# Side-chain swaps in a minibinder against an Mth938 domain-containing protein

The target was an Mth938 domain-containing protein from Euteleostomi.

Target sequence: MASPTIASLSWGQMKVQGSTLTYKDCKVWPGGSRAWDWRETGTEHSPGVQPADVKEVAEKGVQTLVIGRGMSEALKVPPSTVEYLQKQGINVRVLQTEQAVKEYNALVAQGVRVGGVFHSTC

Starting binder sequence: SARRRFERFKRELYRLLARRRFSFREIERLFEENGLSEEALYAMFDVIDRSEGESFEELFEEIEEVLLPYYIRDVVLNQ

Predicted starting complex, target first:
């Protein structure tokens, strides 16, 4: 399954190819997307993105996982989360969300099995 | 006075947040320079993150309300 393209990004709004939903926070993987609901994991800006936030995407067999850490880069990504992914052989990219979407879409265009989690506010 | 310092802090915070793109580092530095804790910083970001459909003025009023207790605790009472 090909990774869907992120069709648009603005403050608090993301659209993903193949989805009719508009997301504030989203998870994407080869063949799908869904809302990234921080209540499921108890995530807050600090200490930031937890292994549980990326587990679902990692389990889809991605080569690279892109983390958009917010339009203002306020969302922390602890080293433990990066290490969790790296131990599974996943290349990790942590970027400001506009840059993250640009890099994610470039990887999609290259045919990489890329996944991501994206925070579209601060 | 502490009240005048808080008003100056709020004016600078307003100016930084009103920009189309504000940087975490600029905001973090402002909080640090004024003696506000990291806890206060993230309380503000949580307010901004939950904002939906509000005007900037309404959002900033909420930020002021959230930050006042932190300013009292972190700056006024910690002197």
């Amino acid at each position: 399954m090909a990774s869907p393209t992120i069709a648009s990004l603005s403050w608090g709004q993301m659209k993903v190819q193949g989805s009719t939903l508009t997301y504030k926070d989203c998870k994407v993987w080869p063949g799908g997307s869904r809302a990234w609901d921080w209540r499921e994991t108890g995530t807050e800006h600090s200490p930031g993105v937890q292994p549980a936030d990326v587990k679902e995407v990692a389990e889809k067999g991605v080569q690279t996982l892109v983390i958009g850490r917010g339009m203002s880069e306020a969302l922390k990504v602890p080293p433990s989360t990066v290490e969790y992914l790296q131990k599974q052989g996943i290349n990790v990219r942590v970027l400001q969300t506009e840059q993250a979407v640009k890099e994610y879409n470039a990887l999609v265009a290259q045919g990489v099995r890329v996944g991501g989690v994206f925070h579209s506010t601060c | 006075s502490a009240r005048r310092r808080f008003e100056r802090f709020k004016r600078e915070l307003y100016r930084l947040l009103a920009r189309r793109r504000f940087s975490f580092r600029e905001i973090e530095r402002l909080f640090e320079e004024n003696g506000l804790s990291e806890e206060a910083l993230y309380a503000m970001f949580d307010v901004i993150d939950r904002s939906e459909g509000e005007s900037f003025e309404e959002l900033f009023e909420e930020i002021e309300e959230v930050l006042l207790p932190y300013y009292i605790r972190d700056v006024v009472l910690n002197q």

All structures and effects on binding were computed predictions, not measurements.

## 1. F24T

Swapping Phe24 for threonine in the binder's second helix raised predicted affinity. Phe24 had rested against target Ala74 and shared a backbone hydrogen bond with Ser72. Thr24 gave up the packing but also bonded to the Ser72 backbone, suggesting that a small hydrogen-bond donor suited this target loop. Elsewhere, binder Arg21 reached target Met71, and binder Asp49 bonded to the backbone of target Cys122. This design became the template.

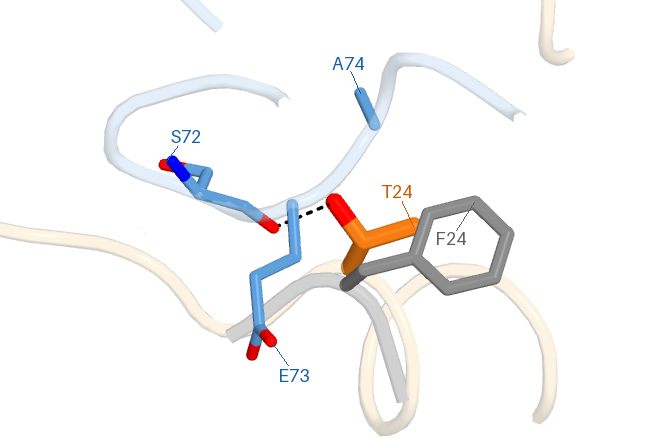
F24T beside target Ser72, Glu73 and Ala74, with the old side chain in gray, the new one in orange and target residues in blue. Here and below, any dashes link polar atoms that lie close in one sampled model; the text counts only contacts that most of the models share.

## 2. V66L

V66L, in the binder's fourth helix, was predicted to boost binding greatly. Neither valine nor leucine made steady contact with the target, and binder Asp49 lost its bond to target Cys122, so the contacts did not explain the gain. Leucine may have improved the binder's own packing or helical stability. The swap was carried forward.

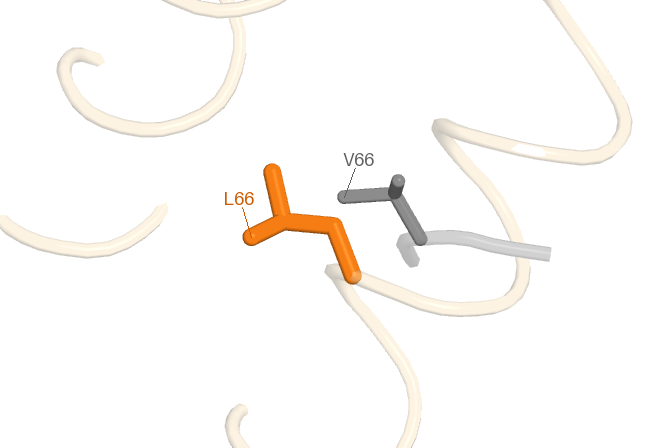
V66L, with no target residue near enough to be drawn.

## 3. R21G

Predicted affinity was much lower with R21G. Arg21, in a binder loop, had lain against target Met71 and formed a salt bridge with Glu98. Glycine made no lasting contact, and the binder adopted a different pose. Removing the side chain probably cost an anchor and loosened the loop. The template kept arginine.

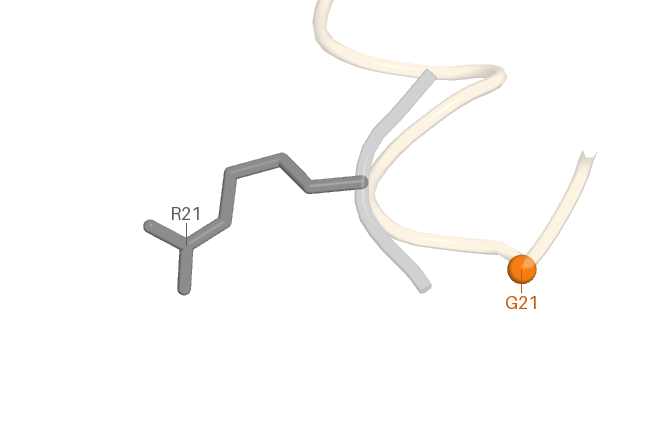
R21G, with the old binder laid onto the new pose and no target residue close enough to show.

## 4. F45Y

F45Y, in the binder's third helix, was expected to hurt binding. Like phenylalanine, tyrosine sat against target His45, Ala74 and Cys122. Binder Thr24 and Asp49 even gained contacts, so lost interactions were not the evident cause. The added hydroxyl may have been poorly accommodated among these neighbors. Phenylalanine was retained.

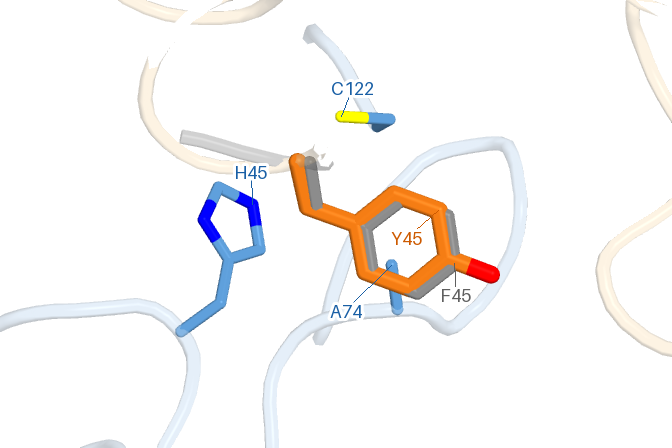
F45Y among target His45, Ala74 and Cys122.

## 5. T24P

Proline at binder position 24 sharply diminished predicted binding. It packed against target Ser72 and Ala74 but lost threonine's hydrogen bond to the Ser72 backbone. Proline has neither a hydroxyl nor a backbone NH to donate, and its packing apparently could not compensate. The swap was dropped.

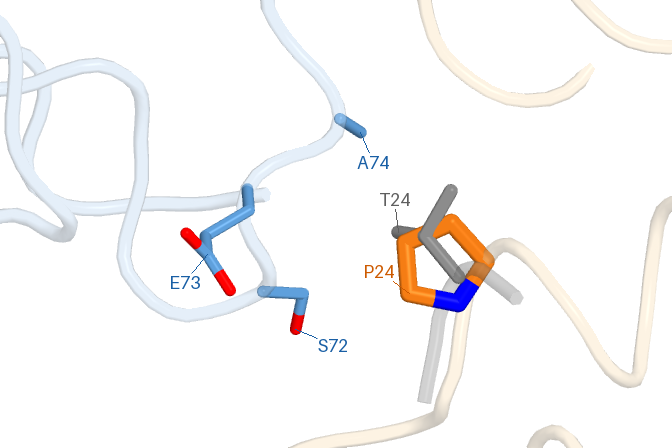
T24P next to target Ser72, Glu73 and Ala74.

## 6. R21I

With R21I, predicted affinity was higher. The binder loop lost arginine's salt bridge to target Glu98, but isoleucine kept the contact with Met71 and added one with Trp11. A branched hydrocarbon against these nonpolar side chains was apparently worth more than the charge pair. This design became the new template.

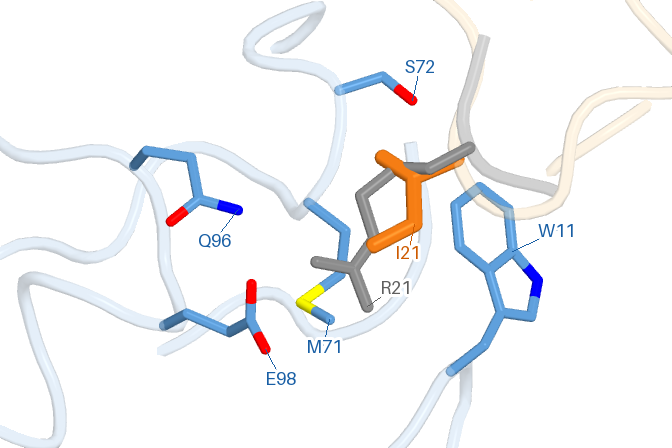
R21I with target Trp11, Met71, Ser72, Gln96 and Glu98.

## 7. T24D

T24D was expected to hurt binding substantially. Threonine's hydrogen bond to target Ser72 disappeared, and aspartate lay against target Glu73 instead. An ionized carboxylate cannot donate a hydrogen bond, and repulsion between the neighboring acids probably added to the cost. Threonine stayed in the template.

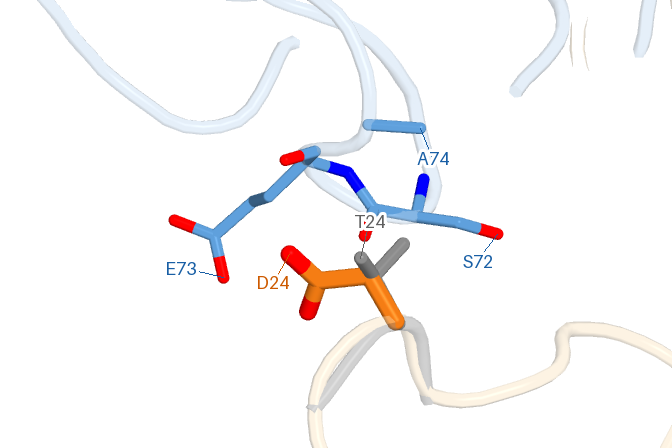
T24D alongside target Ser72, Glu73 and Ala74.

## 8. I21E

The I21E design had lower predicted affinity than the template. Glutamate still touched target Trp11 and Met71, as isoleucine had, but placed a negative charge near target Glu98. Binder Phe22 also lost its contact with Trp11. An acid seemed ill suited to a greasy patch bordered by another acid, and isoleucine was kept.

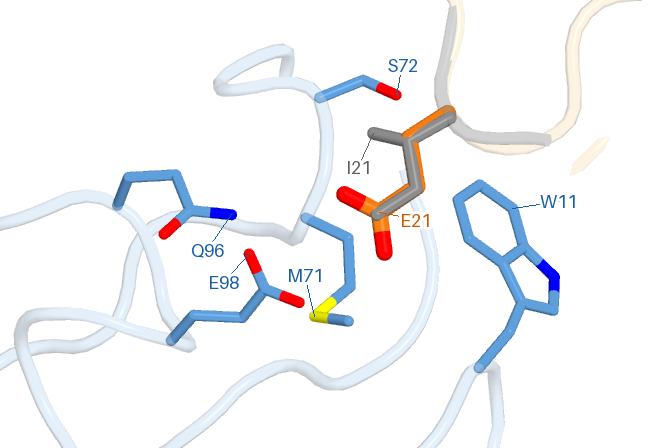
I21E near target Trp11, Met71 and Glu98.

## 9. R20K

R20K left predicted affinity essentially unchanged. Arginine and lysine both only grazed target Trp11, so this binder loop position probably contributed little. A new backbone hydrogen bond between binder Asp49 and target Lys24 brought no evident benefit. The swap was not adopted.

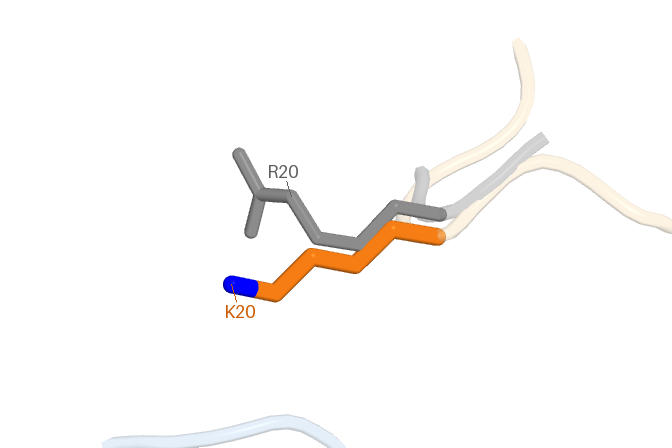
R20K, with no target residue within drawing range.

## 10. Y42R

Replacing Tyr42 in the binder's third helix with arginine was predicted to diminish binding severely. Tyrosine had packed against target His45, Ser46 and Lys76. Arginine kept Ser46 and formed a salt bridge with Glu44, but left His45 and Lys76.

Nearby, binder Asp46 no longer sat close to the like charge of target Glu44, but lost its bond to the target His45 backbone. Binder Asp49 gained a hydrogen bond to that histidine while losing its salt bridge with target Lys24. The aromatic ring seemed to support a network that the new charge pair could not replace. The template kept tyrosine.

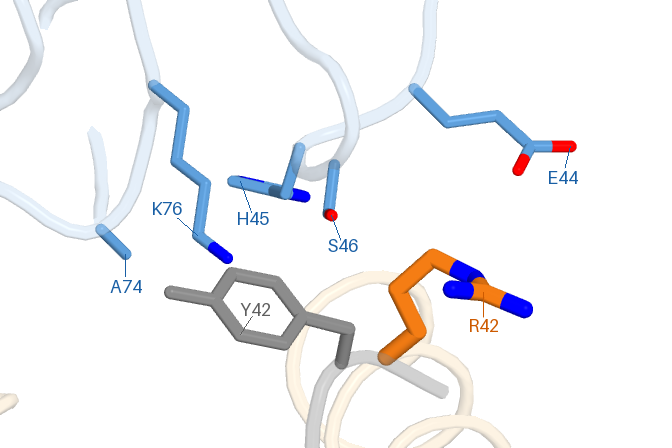
Y42R with target Glu44, His45, Ser46 and Lys76.

## 11. D49E

Lengthening Asp49 to glutamate in the binder's third helix lowered predicted affinity. Both acids formed a salt bridge with target Lys24, lay against His45, hydrogen-bonded to His119 and Thr121, and sat near the like-charged Asp25. However, binder Phe45 lost contact with target Cys122. Fitting a longer acid into the same network may have displaced the helix slightly. Aspartate was retained.

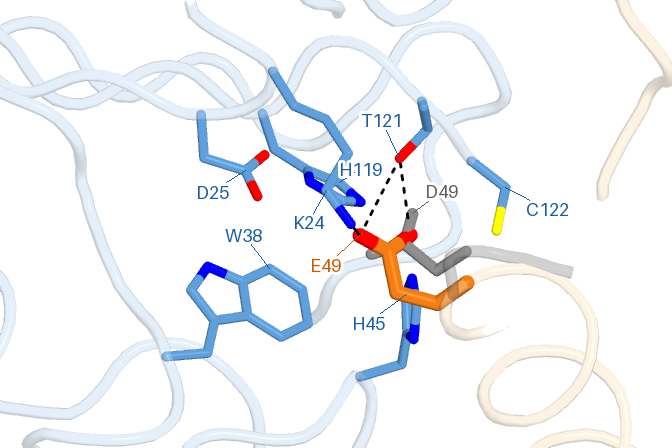
D49E among target Lys24, Asp25, His45, His119 and Thr121.

## 12. F45W

Predicted affinity fell steeply with F45W. Tryptophan met the same target residues as phenylalanine, namely His45, Ala74 and Cys122, so the contacts alone gave no explanation. Its larger ring system may have crowded the site, and its NH added polarity. The template was unchanged.

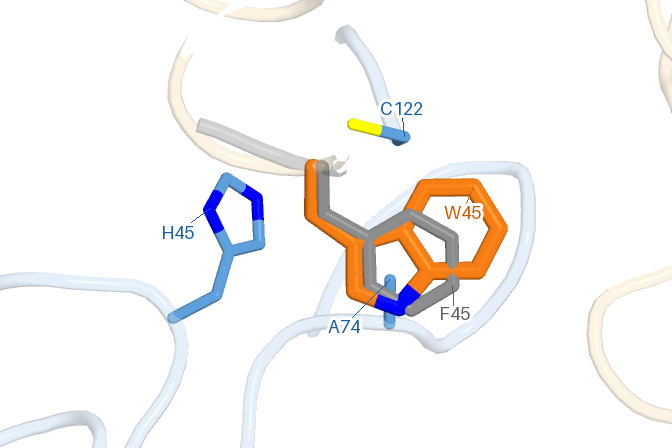
F45W against target His45, Ala74 and Cys122.

## 13. R20F

R20F was expected neither to help nor to hurt appreciably. Arginine had only brushed target Trp11, and phenylalanine found no steady partner. Together with R20K, this suggested that binder position 20 lay outside the working interface. Arginine remained.

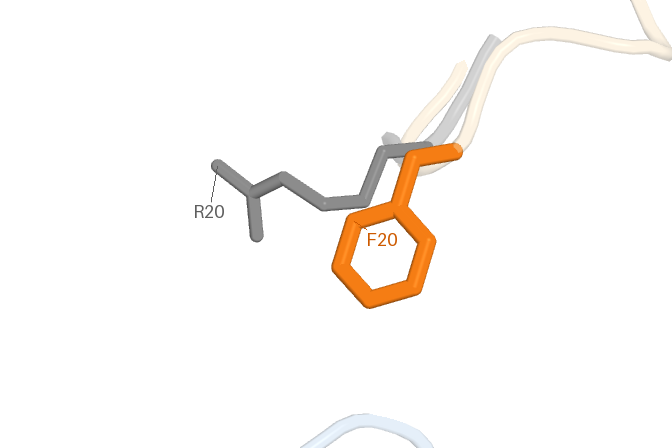
R20F, with no target residue close enough to appear.

## 14. F45H

Histidine at binder position 45 was predicted to diminish binding. It preserved phenylalanine's contacts with target His45, Ala74 and Cys122, but with a smaller, more polar ring. As with tyrosine and tryptophan, aromatic character alone appeared insufficient. The swap was set aside.

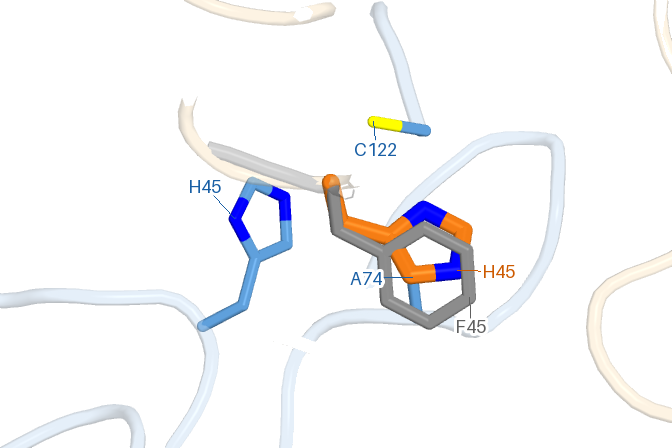
F45H beside target His45, Ala74 and Cys122.

## 15. F45S

The F45S design had far lower predicted affinity. Its placement on the target was too uncertain for contacts to be assigned. Serine presumably could not fill the space that phenylalanine occupied against target His45, Ala74 and Cys122. Across these variants, the site seemed to prefer a nonpolar ring of phenylalanine's size, which the template kept.

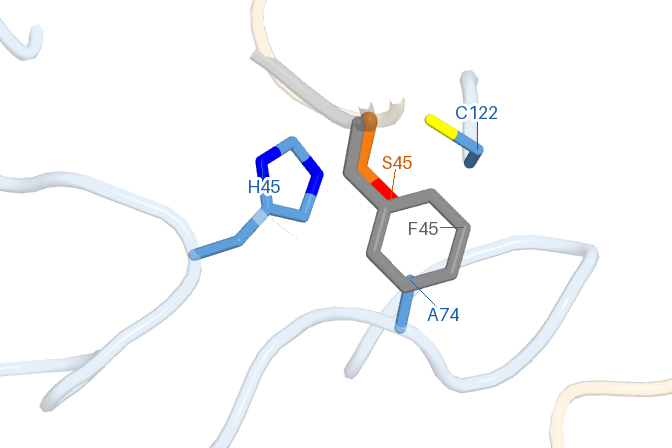
F45S with target His45, Ala74 and Cys122.

## 16. F22Y

F22Y, in the binder loop, was expected to hurt binding. Both rings nestled against target Trp11, Ser72 and Cys122, and the backbone hydrogen bond to Ser72 persisted. Binder Arg50 even gained a salt bridge with target Glu44. The contacts did not account for the decline, though partly burying a hydroxyl could have been costly. Phenylalanine stayed.

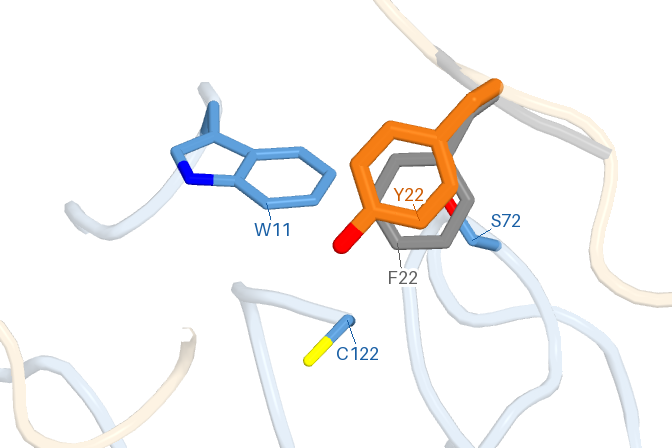
F22Y among target Trp11, Ser72 and Cys122.

## 17. D49Q

Predicted affinity held about level with D49Q. Glutamine gave up aspartate's salt bridge with target Lys24 and hydrogen bond to His119, while keeping the contacts with His45 and Thr121. It gained a backbone hydrogen bond to Lys24, touched target Trp38, and hydrogen-bonded to Asp25, where aspartate had faced a like charge. These gains may have offset both the losses and the extra length, which glutamate had carried without relieving the repulsion. The template kept aspartate.

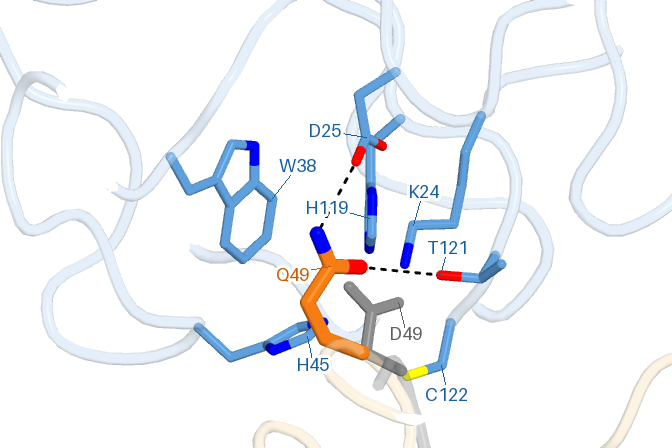
D49Q with target Lys24, Asp25, Trp38, His45, His119 and Thr121.

## 18. E38D

Shortening Glu38 to aspartate in the binder's third helix made little difference to predicted binding. The salt bridge with target Lys76 vanished, and aspartate made no other steady contact. That charge pair therefore seemed dispensable, as solvent-exposed salt bridges often are. The swap was not carried forward.

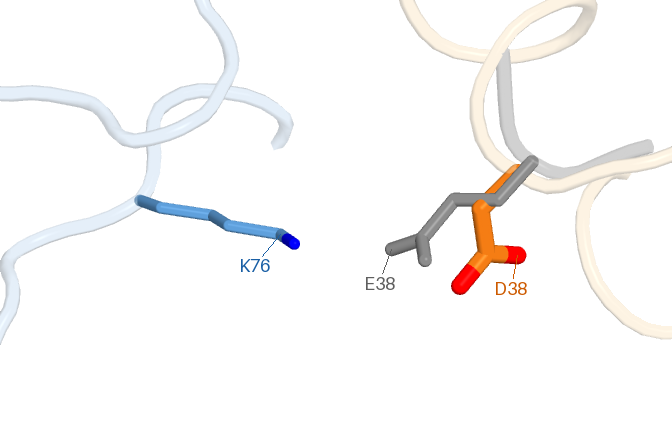
E38D and target Lys76.

## Final design and target preferences

The best design carried R21I + F24T + V66L. Its predicted affinity was much higher than that of the starting binder, and its interface was modelled with confidence.

Final binder sequence: SARRRFERFKRELYRLLARRIFSTREIERLFEENGLSEEALYAMFDVIDRSEGESFEELFEEIEELLLPYYIRDVVLNQ

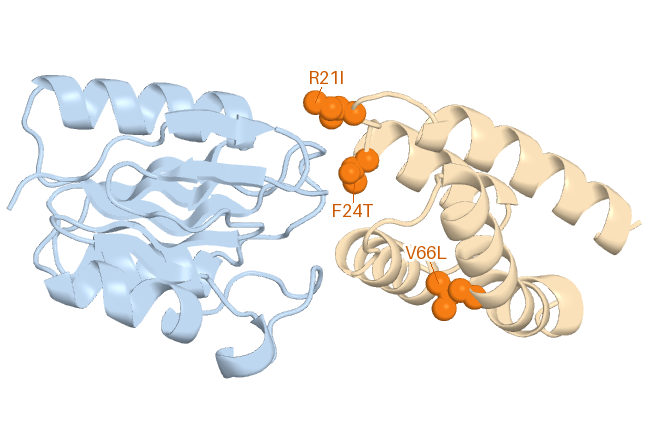
The final complex, with the target in pale blue, the binder in pale orange and side chains that differ from the start as orange spheres.

Around the binder loop, the predictions favored a nonpolar residue at 21 against target Trp11 and Met71, phenylalanine at 22, and threonine at 24 to bond with the target Ser72 backbone. They disfavored glycine at 21, tyrosine at 22, proline at 24, and acids facing target Glu98 or Glu73.

Along the binder's third helix, they favored tyrosine over arginine at 42, and phenylalanine at 45 over every larger, smaller or more polar replacement tried. Position 49 suited aspartate or glutamine, but not glutamate, in the polar site around target Lys24, Asp25 and Thr121. Binder Asp46 and Ile48 contacted target His45 and Cys122, respectively, but were never varied. Binder positions 20 and 38 tolerated the swaps tried, while leucine at 66 was strongly favored despite making no steady contact with the target.